The target is a bacterial protein containing the DNA-binding domain of a methylated-DNA-[protein]-cysteine S-methyltransferase. Its binding site is a mostly helical surface with adjoining loops, and the binder is a nanobody.

Target sequence: MSESHPLYQRIYALVRQIPPGKVATYGQIARLVGGCTPRMVGYAMAAVPNGSDVPWQRVINSRGGISPRANPFGELAQRALLEAEGIRFDENGRADLETCAWLGPDLI

Starting nanobody: QLQLVESGGGLVQAGGSMRLSCAASGTISLLVMGWHRQAPGKQRELVAKIGSSVSEYDDSVKGRFTISRDNTKNTVYLQMNSLKVEDTAVYYCAASLVVFPNEIYWGQGTQVTVSS

Folding the sequences together gives this model.
Amino acid sequence: MSESHPLYQRIYALVRQIPPGKVATYGQIARLVGGCTPRMVGYAMAAVPNGSDVPWQRVINSRGGISPRANPFGELAQRALLEAEGIRFDENGRADLETCAWLGPDLI
Amino acid sequence: QLQLVESGGGLVQAGGSMRLSCAASGTISLLVMGWHRQAPGKQRELVAKIGSSVSEYDDSVKGRFTISRDNTKNTVYLQMNSLKVEDTAVYYCAASLVVFPNEIYWGQGTQVTVSS
């Protein structure tokens, strides 16, 4: 399903470039991909199949926080993955974007 | 393959305390874990959940229940204090692999009965 989505494949290709310990915002990804909105990036992250190498956890909101989900464990799982990569969250559940924000791809 | 084994339930008087345990086996992957409960005639509801560094509670149990985990193994605990008759329910351990959080695994449940 997600493999037949040309827009999603462009989003996934970019997201794979985010290194461990760095994050991007939905808006940053949307601007770099072009032709999509931050909401479309969110849909693409939610559609990542089990077993995929796409690091969906590295995409967070513009306040440095993890967006709520219907899955009761989804927020805690994303946070646990990011913490295992060395990202720290403050008492309000926000990562320090000045230290962990990805600066974008190195396009040769 | 992920299996959850609960223990610690039983009968307790109102105002008393009880500790539930849940051991996960069948994986070495990091888990998000929690407890849900289902009272007779009611829907199953979240009680508490714990990730790697944070825990969250339903408002009805805040200040009375504490969720914790053993960081060296996939075991979660629920310490229940100041128990009330309305806490009577079957308590279910739940877990997801952190990498696949949409797949939720459930224990068989353990009965907690709080008598007045």

All structures and binding outcomes here are computed, and none is measured. Numbering runs sequentially along each chain, without an antibody scheme. Substituted residues belong to the binder, and the residues they touch belong to the target. Each design is compared with its parent, the best design so far.

## Design 1: Leu30, Ser52 and Glu103

We begin with valine in place of Leu30 (CDR1), arginine in place of Ser52 (CDR2) and proline in place of Glu103 (CDR3). Leu30 grazes Ala80, Ser52 rests against Ala80 and hydrogen-bonds to Glu83, and Glu103 hydrogen-bonds to Asn50. With these substitutions, predicted affinity falls sharply. No reliable complex emerges; arginine's bulk or proline's rigidity could be responsible.

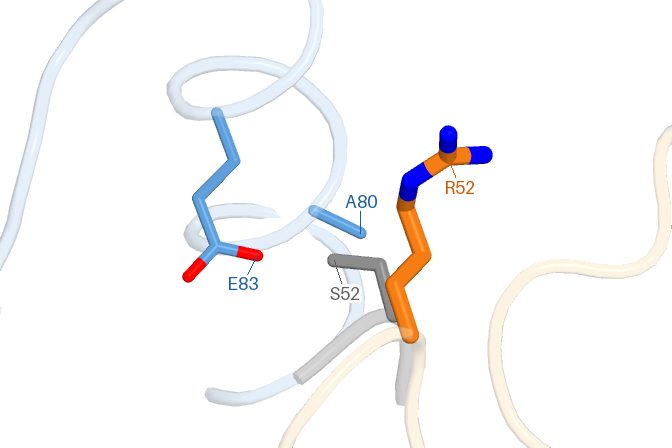
Arginine (orange) in place of Ser52 (gray), with target Ala80 and Glu83 (blue). Only one of the repeated predictions is pictured each time, with dashes for its possible hydrogen bonds; the description keeps to bonds found in a majority of the models.

## Design 2: Pro101

Threonine goes in place of Pro101, a CDR3 residue that lies against Trp56 and Ala77 and makes a backbone hydrogen bond to Asn71. For predicted binding, this is highly detrimental. The binder has no dependable placement, perhaps because proline's ring both shapes the loop and supplies nonpolar contact.

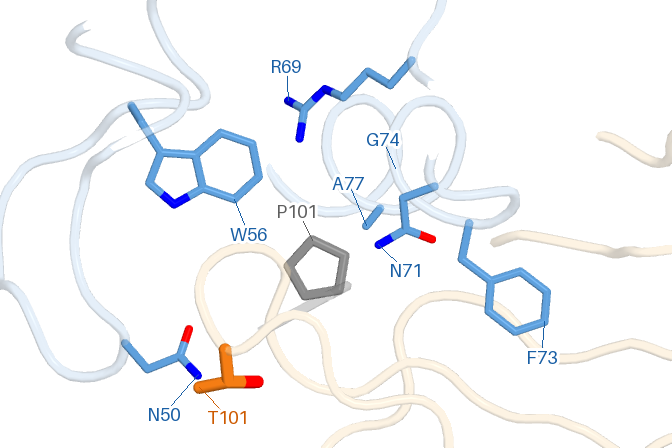
Threonine in place of Pro101, overlaid on the parent's pose, with target Trp56, Asn71 and Ala77.

## Design 3: Val32 and Lys49

This design has phenylalanine in place of Val32 (CDR1) and methionine in place of Lys49 (CDR2). Both original residues touch Phe73 and Leu76; valine also meets Ala77, and lysine hydrogen-bonds to the Pro72 backbone. If the binder takes on both, engagement will likely be severely impaired. The new contacts are uncertain, but phenylalanine may crowd the site, and methionine cannot donate lysine's hydrogen bond.

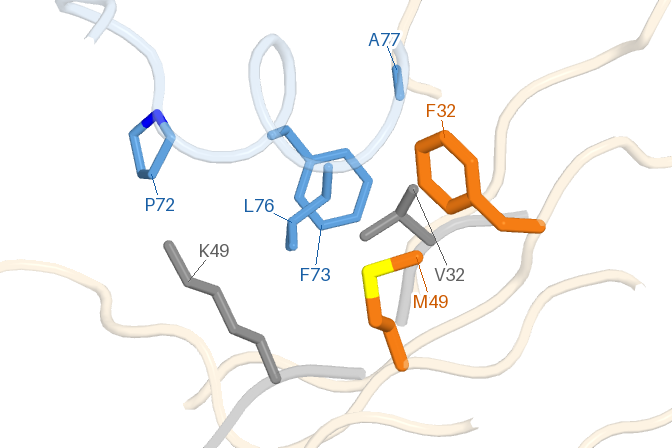
Phenylalanine in place of Val32 and methionine in place of Lys49, with target Pro72, Phe73, Leu76 and Ala77.

## Design 4: Ser96

Alanine goes in place of Ser96, which meets Phe73 from CDR3. Through this substitution, predicted affinity rises, and the design becomes the parent. Alanine keeps the contact, although binder Glu103 loses its hydrogen bond to Asn50. A methyl group probably suits the aromatic ring better than a hydroxyl, which is costly to remove from water.

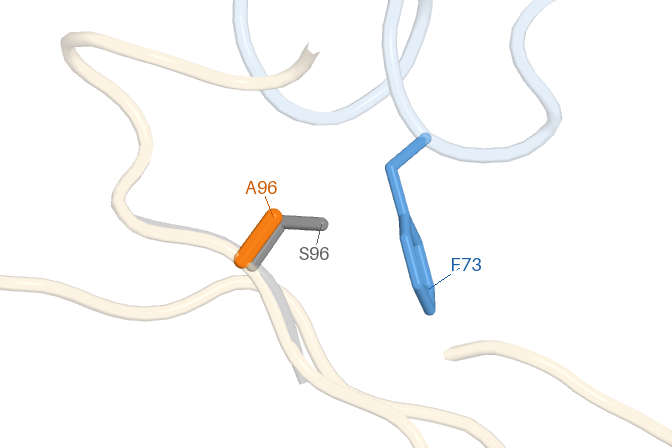
Alanine in place of Ser96, with target Phe73.

## Design 5: Glu103

Next comes aspartate in place of Glu103, which now only brushes Asn50. As far as predicted binding goes, this is roughly neutral, and the parent stays. The shorter acid hydrogen-bonds to Asn50 while binder Ala96 loses its Phe73 contact, so the effects may cancel.

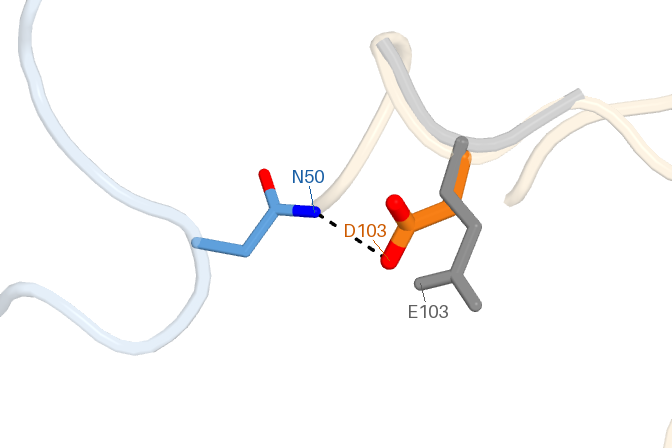
Aspartate in place of Glu103, with target Asn50.

## Design 6: Asn102 and Ile104

CDR3 receives valine in place of Asn102, which hydrogen-bonds to Asn71, and leucine in place of Ile104, which contacts Pro72 and Phe73. With both, engagement is expected to be greatly impaired. No convincing complex is modelled. Valine's side chain cannot hydrogen-bond, and leucine branches differently from isoleucine; either could matter.

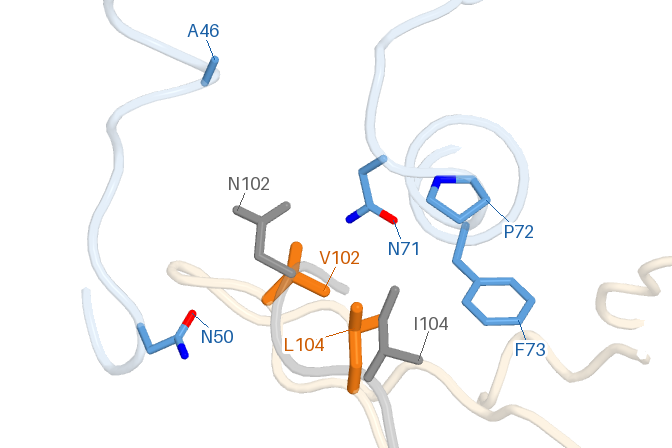
Valine in place of Asn102 and leucine in place of Ile104, overlaid on the parent's pose, with target Asn71, Pro72 and Phe73.

## Design 7: Leu30, Ser52 and Val98

Here we have methionine in place of Leu30, histidine in place of Ser52 and tryptophan in place of Val98 (CDR3). All three original residues border Ala80; Ser52 also bonds to Glu83, and Val98 touches Ala77 and Leu81. Computed affinity falls steeply. The binding geometry is unresolved, possibly because larger side chains cannot fit against this helix.

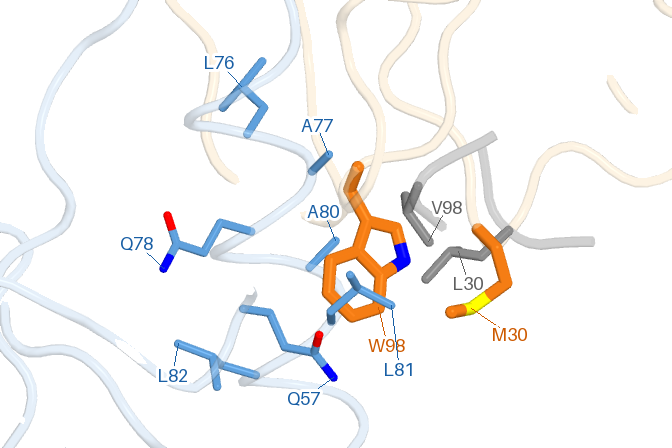
Tryptophan in place of Val98 and methionine in place of Leu30, overlaid on the parent's pose, with target Ala77, Ala80 and Leu81.

## Design 8: Gly51

Arginine goes in place of the binder's Gly51, which skims Leu76 from CDR2. For modelled binding, this is strongly detrimental. No trustworthy arrangement appears, suggesting that the position lacks room or needs glycine's backbone freedom.

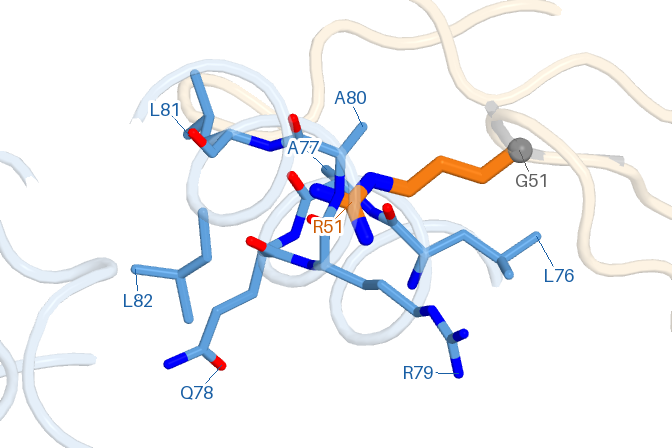
Arginine in place of Gly51, overlaid on the parent's pose, with target Leu76 through Leu82.

## Design 9: Ile104

Serine goes in place of Ile104, the neighbour of Pro72 and Phe73. If the binder adopts it, predicted engagement is badly impaired. Contacts cannot be assigned reliably, but a small polar residue probably leaves this hydrophobic patch uncovered.

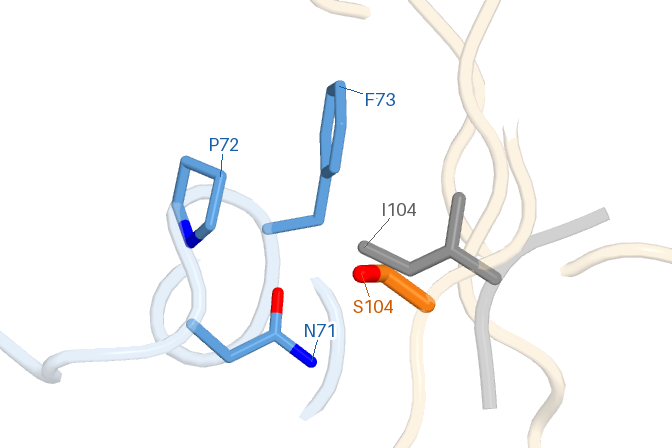
Serine in place of Ile104, with target Asn71, Pro72 and Phe73.

## Design 10: Ser52 and Glu103

This design pairs proline in place of Ser52, which contacts Ala80 and Glu83, with aspartate in place of Glu103, which grazes Asn50. Through this pair, predicted affinity rises, and both are carried forward.

Proline keeps the Ala80 contact without the Glu83 hydrogen bond, and aspartate only brushes Asn50. Binder Val32 loses contact with Ala77, and binder Ala96 with Phe73, so contacts do not explain the gain. Since aspartate alone is about neutral, proline is the likelier cause, perhaps by stiffening CDR2.

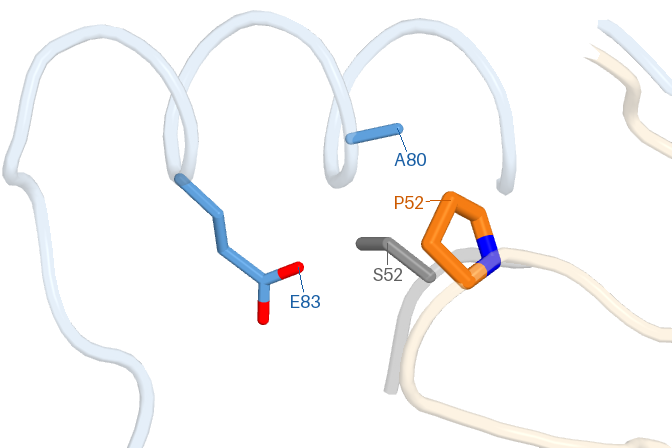
Proline in place of Ser52, with target Ala80 and Glu83.

## Design 11: Glu56, Leu97 and Phe100

CDR2 receives lysine in place of Glu56, which sits near the similarly charged Glu75. CDR3 receives proline in place of Leu97, which has no lasting contact, and arginine in place of Phe100, which touches target Asn50 and Gly51. For predicted binding, the combination is beneficial, and it becomes the parent.

Lysine forms a salt bridge with Glu75 and leans on Leu76. Proline makes no lasting contact either, arginine retains Asn50, and binder Val32 and Ala96 regain their lost contacts. Turning repulsion into attraction is a plausible explanation, although no design isolates it.

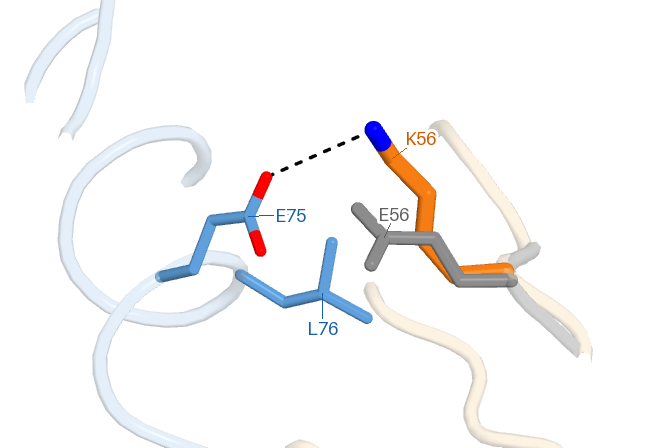
Lysine in place of Glu56, with target Glu75 and Leu76.

## Design 12: Gly51 and Ile104

Threonine goes in place of Gly51, which lightly touches Leu76, and leucine in place of Ile104, which rests on Phe73. If the binder takes on both, engagement will likely be much impaired. No credible complex results. Either restriction of CDR2 or a poorer fit around Phe73 could be the cause.

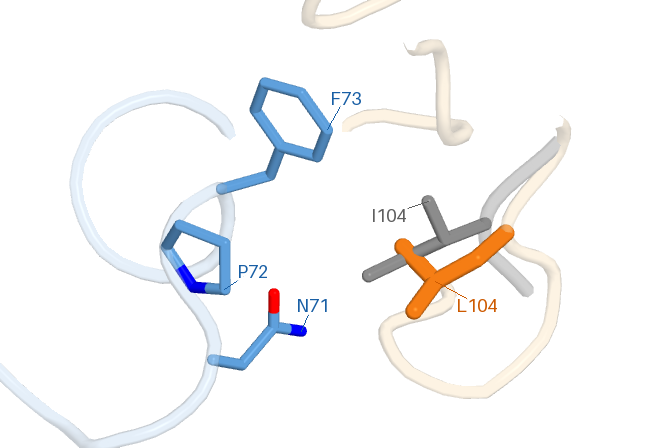
Leucine in place of Ile104, overlaid on the parent's pose, with target Asn71, Pro72 and Phe73.

## Design 13: Ala96 and Asn102

Serine returns in place of Ala96, against Phe73, alongside aspartate in place of Asn102, the partner of Asn71. With these substitutions, predicted affinity falls. Aspartate keeps the hydrogen bond, but serine scarcely reaches Phe73, which loses binder Ile104 and gains binder His36 as a contact. Poorer packing would agree with design 4, though the added charge may contribute.

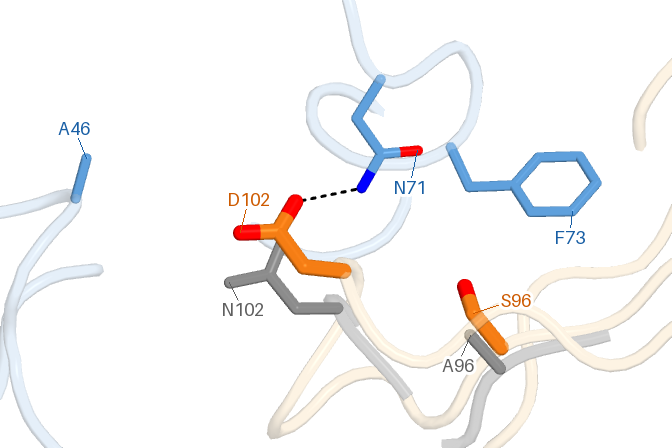
Serine in place of Ala96 and aspartate in place of Asn102, with target Ala46, Asn71 and Phe73.

## Design 14: Pro52, Lys56 and Asn102

Now we have isoleucine in place of Pro52, asparagine in place of Lys56 and threonine in place of Asn102. Proline touches Ala80, lysine Glu75 and Leu76, and Asn102 bonds to Asn71. As far as computed binding goes, the set is detrimental. Isoleucine still meets Ala80, but position 56 disengages, threonine only grazes Asn71, and binder Pro101 gains a Phe73 contact as binder Lys49 loses one. The missing salt bridge and hydrogen bond probably matter.

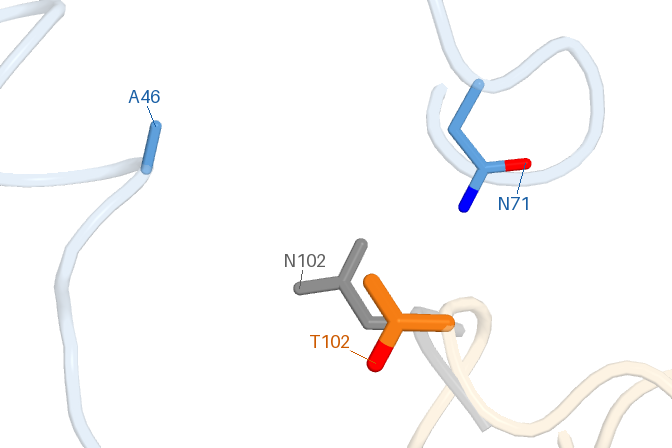
Threonine in place of Asn102, with target Ala46 and Asn71.

## Design 15: Ser53, Val98 and Arg100

Tyrosine goes in place of Ser53 (CDR2), serine in place of Val98 and glutamine in place of Arg100. Ser53 hydrogen-bonds to Glu83, Val98 covers Ala77, Ala80 and Leu81, and Arg100 touches Asn50. With all three, engagement will likely be roughly preserved, and the parent stays.

The binder, however, docks differently: tyrosine meets target Thr25, Leu97 and Ala101, while the other two make only glancing contact. The result therefore does not show that the original site tolerates these substitutions.

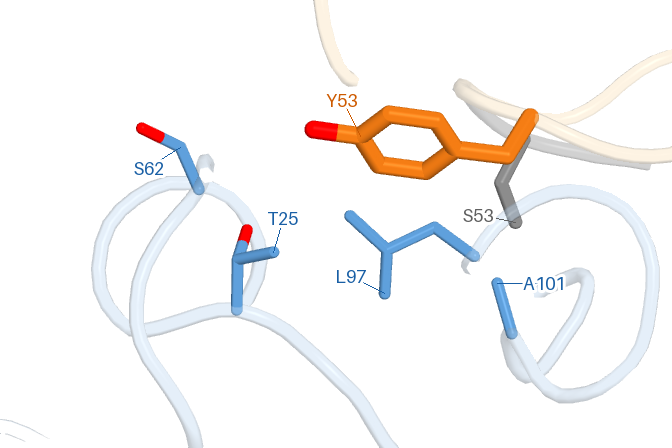
Tyrosine in place of Ser53, with the parent overlaid on the new pose, and target Thr25, Ser62, Leu97 and Ala101.

## Design 16: Ala95

Tryptophan goes in place of Ala95, a CDR3 residue at the fringe of Phe73. Through this substitution, modelled affinity falls. Tryptophan also hardly reaches Phe73, and binder Ile104 gains contact with Pro72. The contacts do not explain the loss; the large ring may strain the binder itself.

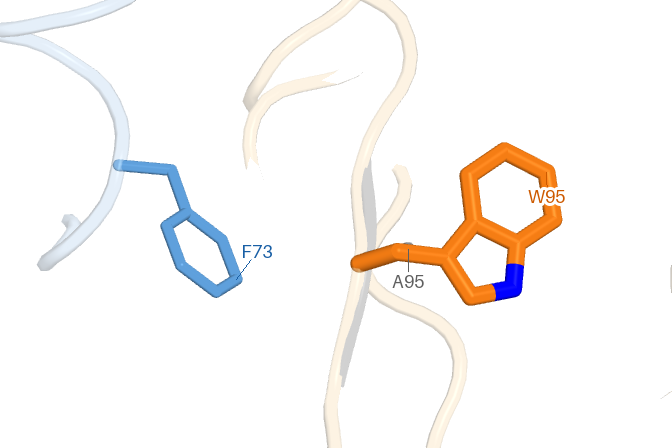
Tryptophan in place of Ala95, with target Phe73.

## Design 17: Ile104

Glutamate goes in place of Ile104, which lies against Phe73. For predicted binding, this is severely detrimental. Glutamate still touches the ring, but a charged group is probably costly against this nonpolar surface.

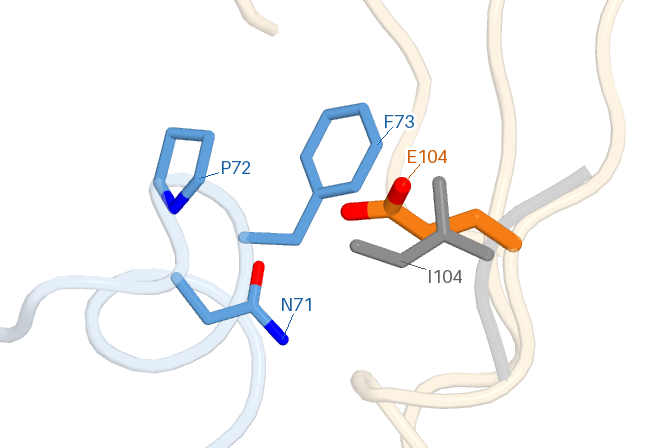
Glutamate in place of Ile104, with target Asn71, Pro72 and Phe73.

## What the predictions favor

Design 11 is the best overall, predicted to bind far better than the starting nanobody, with moderate confidence in its interface. It carries Pro52, Lys56, Ala96, Pro97, Arg100 and Asp103.

Final sequence: QLQLVESGGGLVQAGGSMRLSCAASGTISLLVMGWHRQAPGKQRELVAKIGPSVSKYDDSVKGRFTISRDNTKNTVYLQMNSLKVEDTAVYYCAAAPVVRPNDIYWGQGTQVTVSS

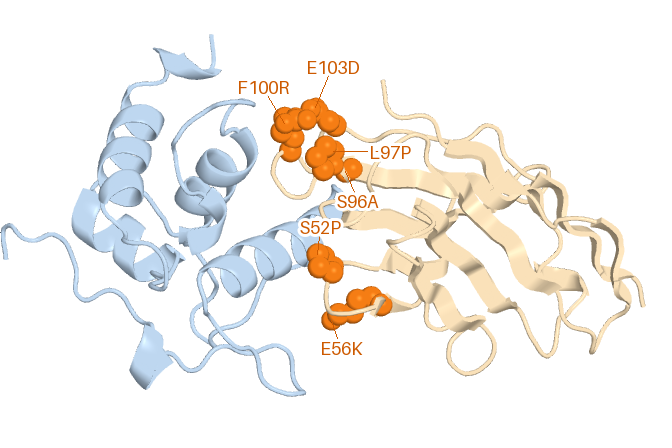
The final complex, with the target pale blue, the binder pale orange and the substituted side chains as orange spheres.

The predictions favor compact nonpolar side chains around target Phe73, supplied by binder Val32, Ala94, Ala96 and Ile104. Binder Val98 and Pro101 extend that cover over target Trp56, Ala77, Ala80 and Leu81. Isoleucine at 104, proline at 101 and glycine at 51 are especially worth keeping, since single substitutions there sharply reduce predicted binding.

Around this core, the favored design places Lys49 and Lys56 opposite target Glu75, and Pro52 against target Ala80. Its polar Ser53, Asn102 and Asp103 hydrogen-bond to target Glu83, Asn71 and Asn50, respectively. The predictions argue against bulk at binder positions 51 and 95, polar side chains at 96 and 104, and probably negative charge at 56.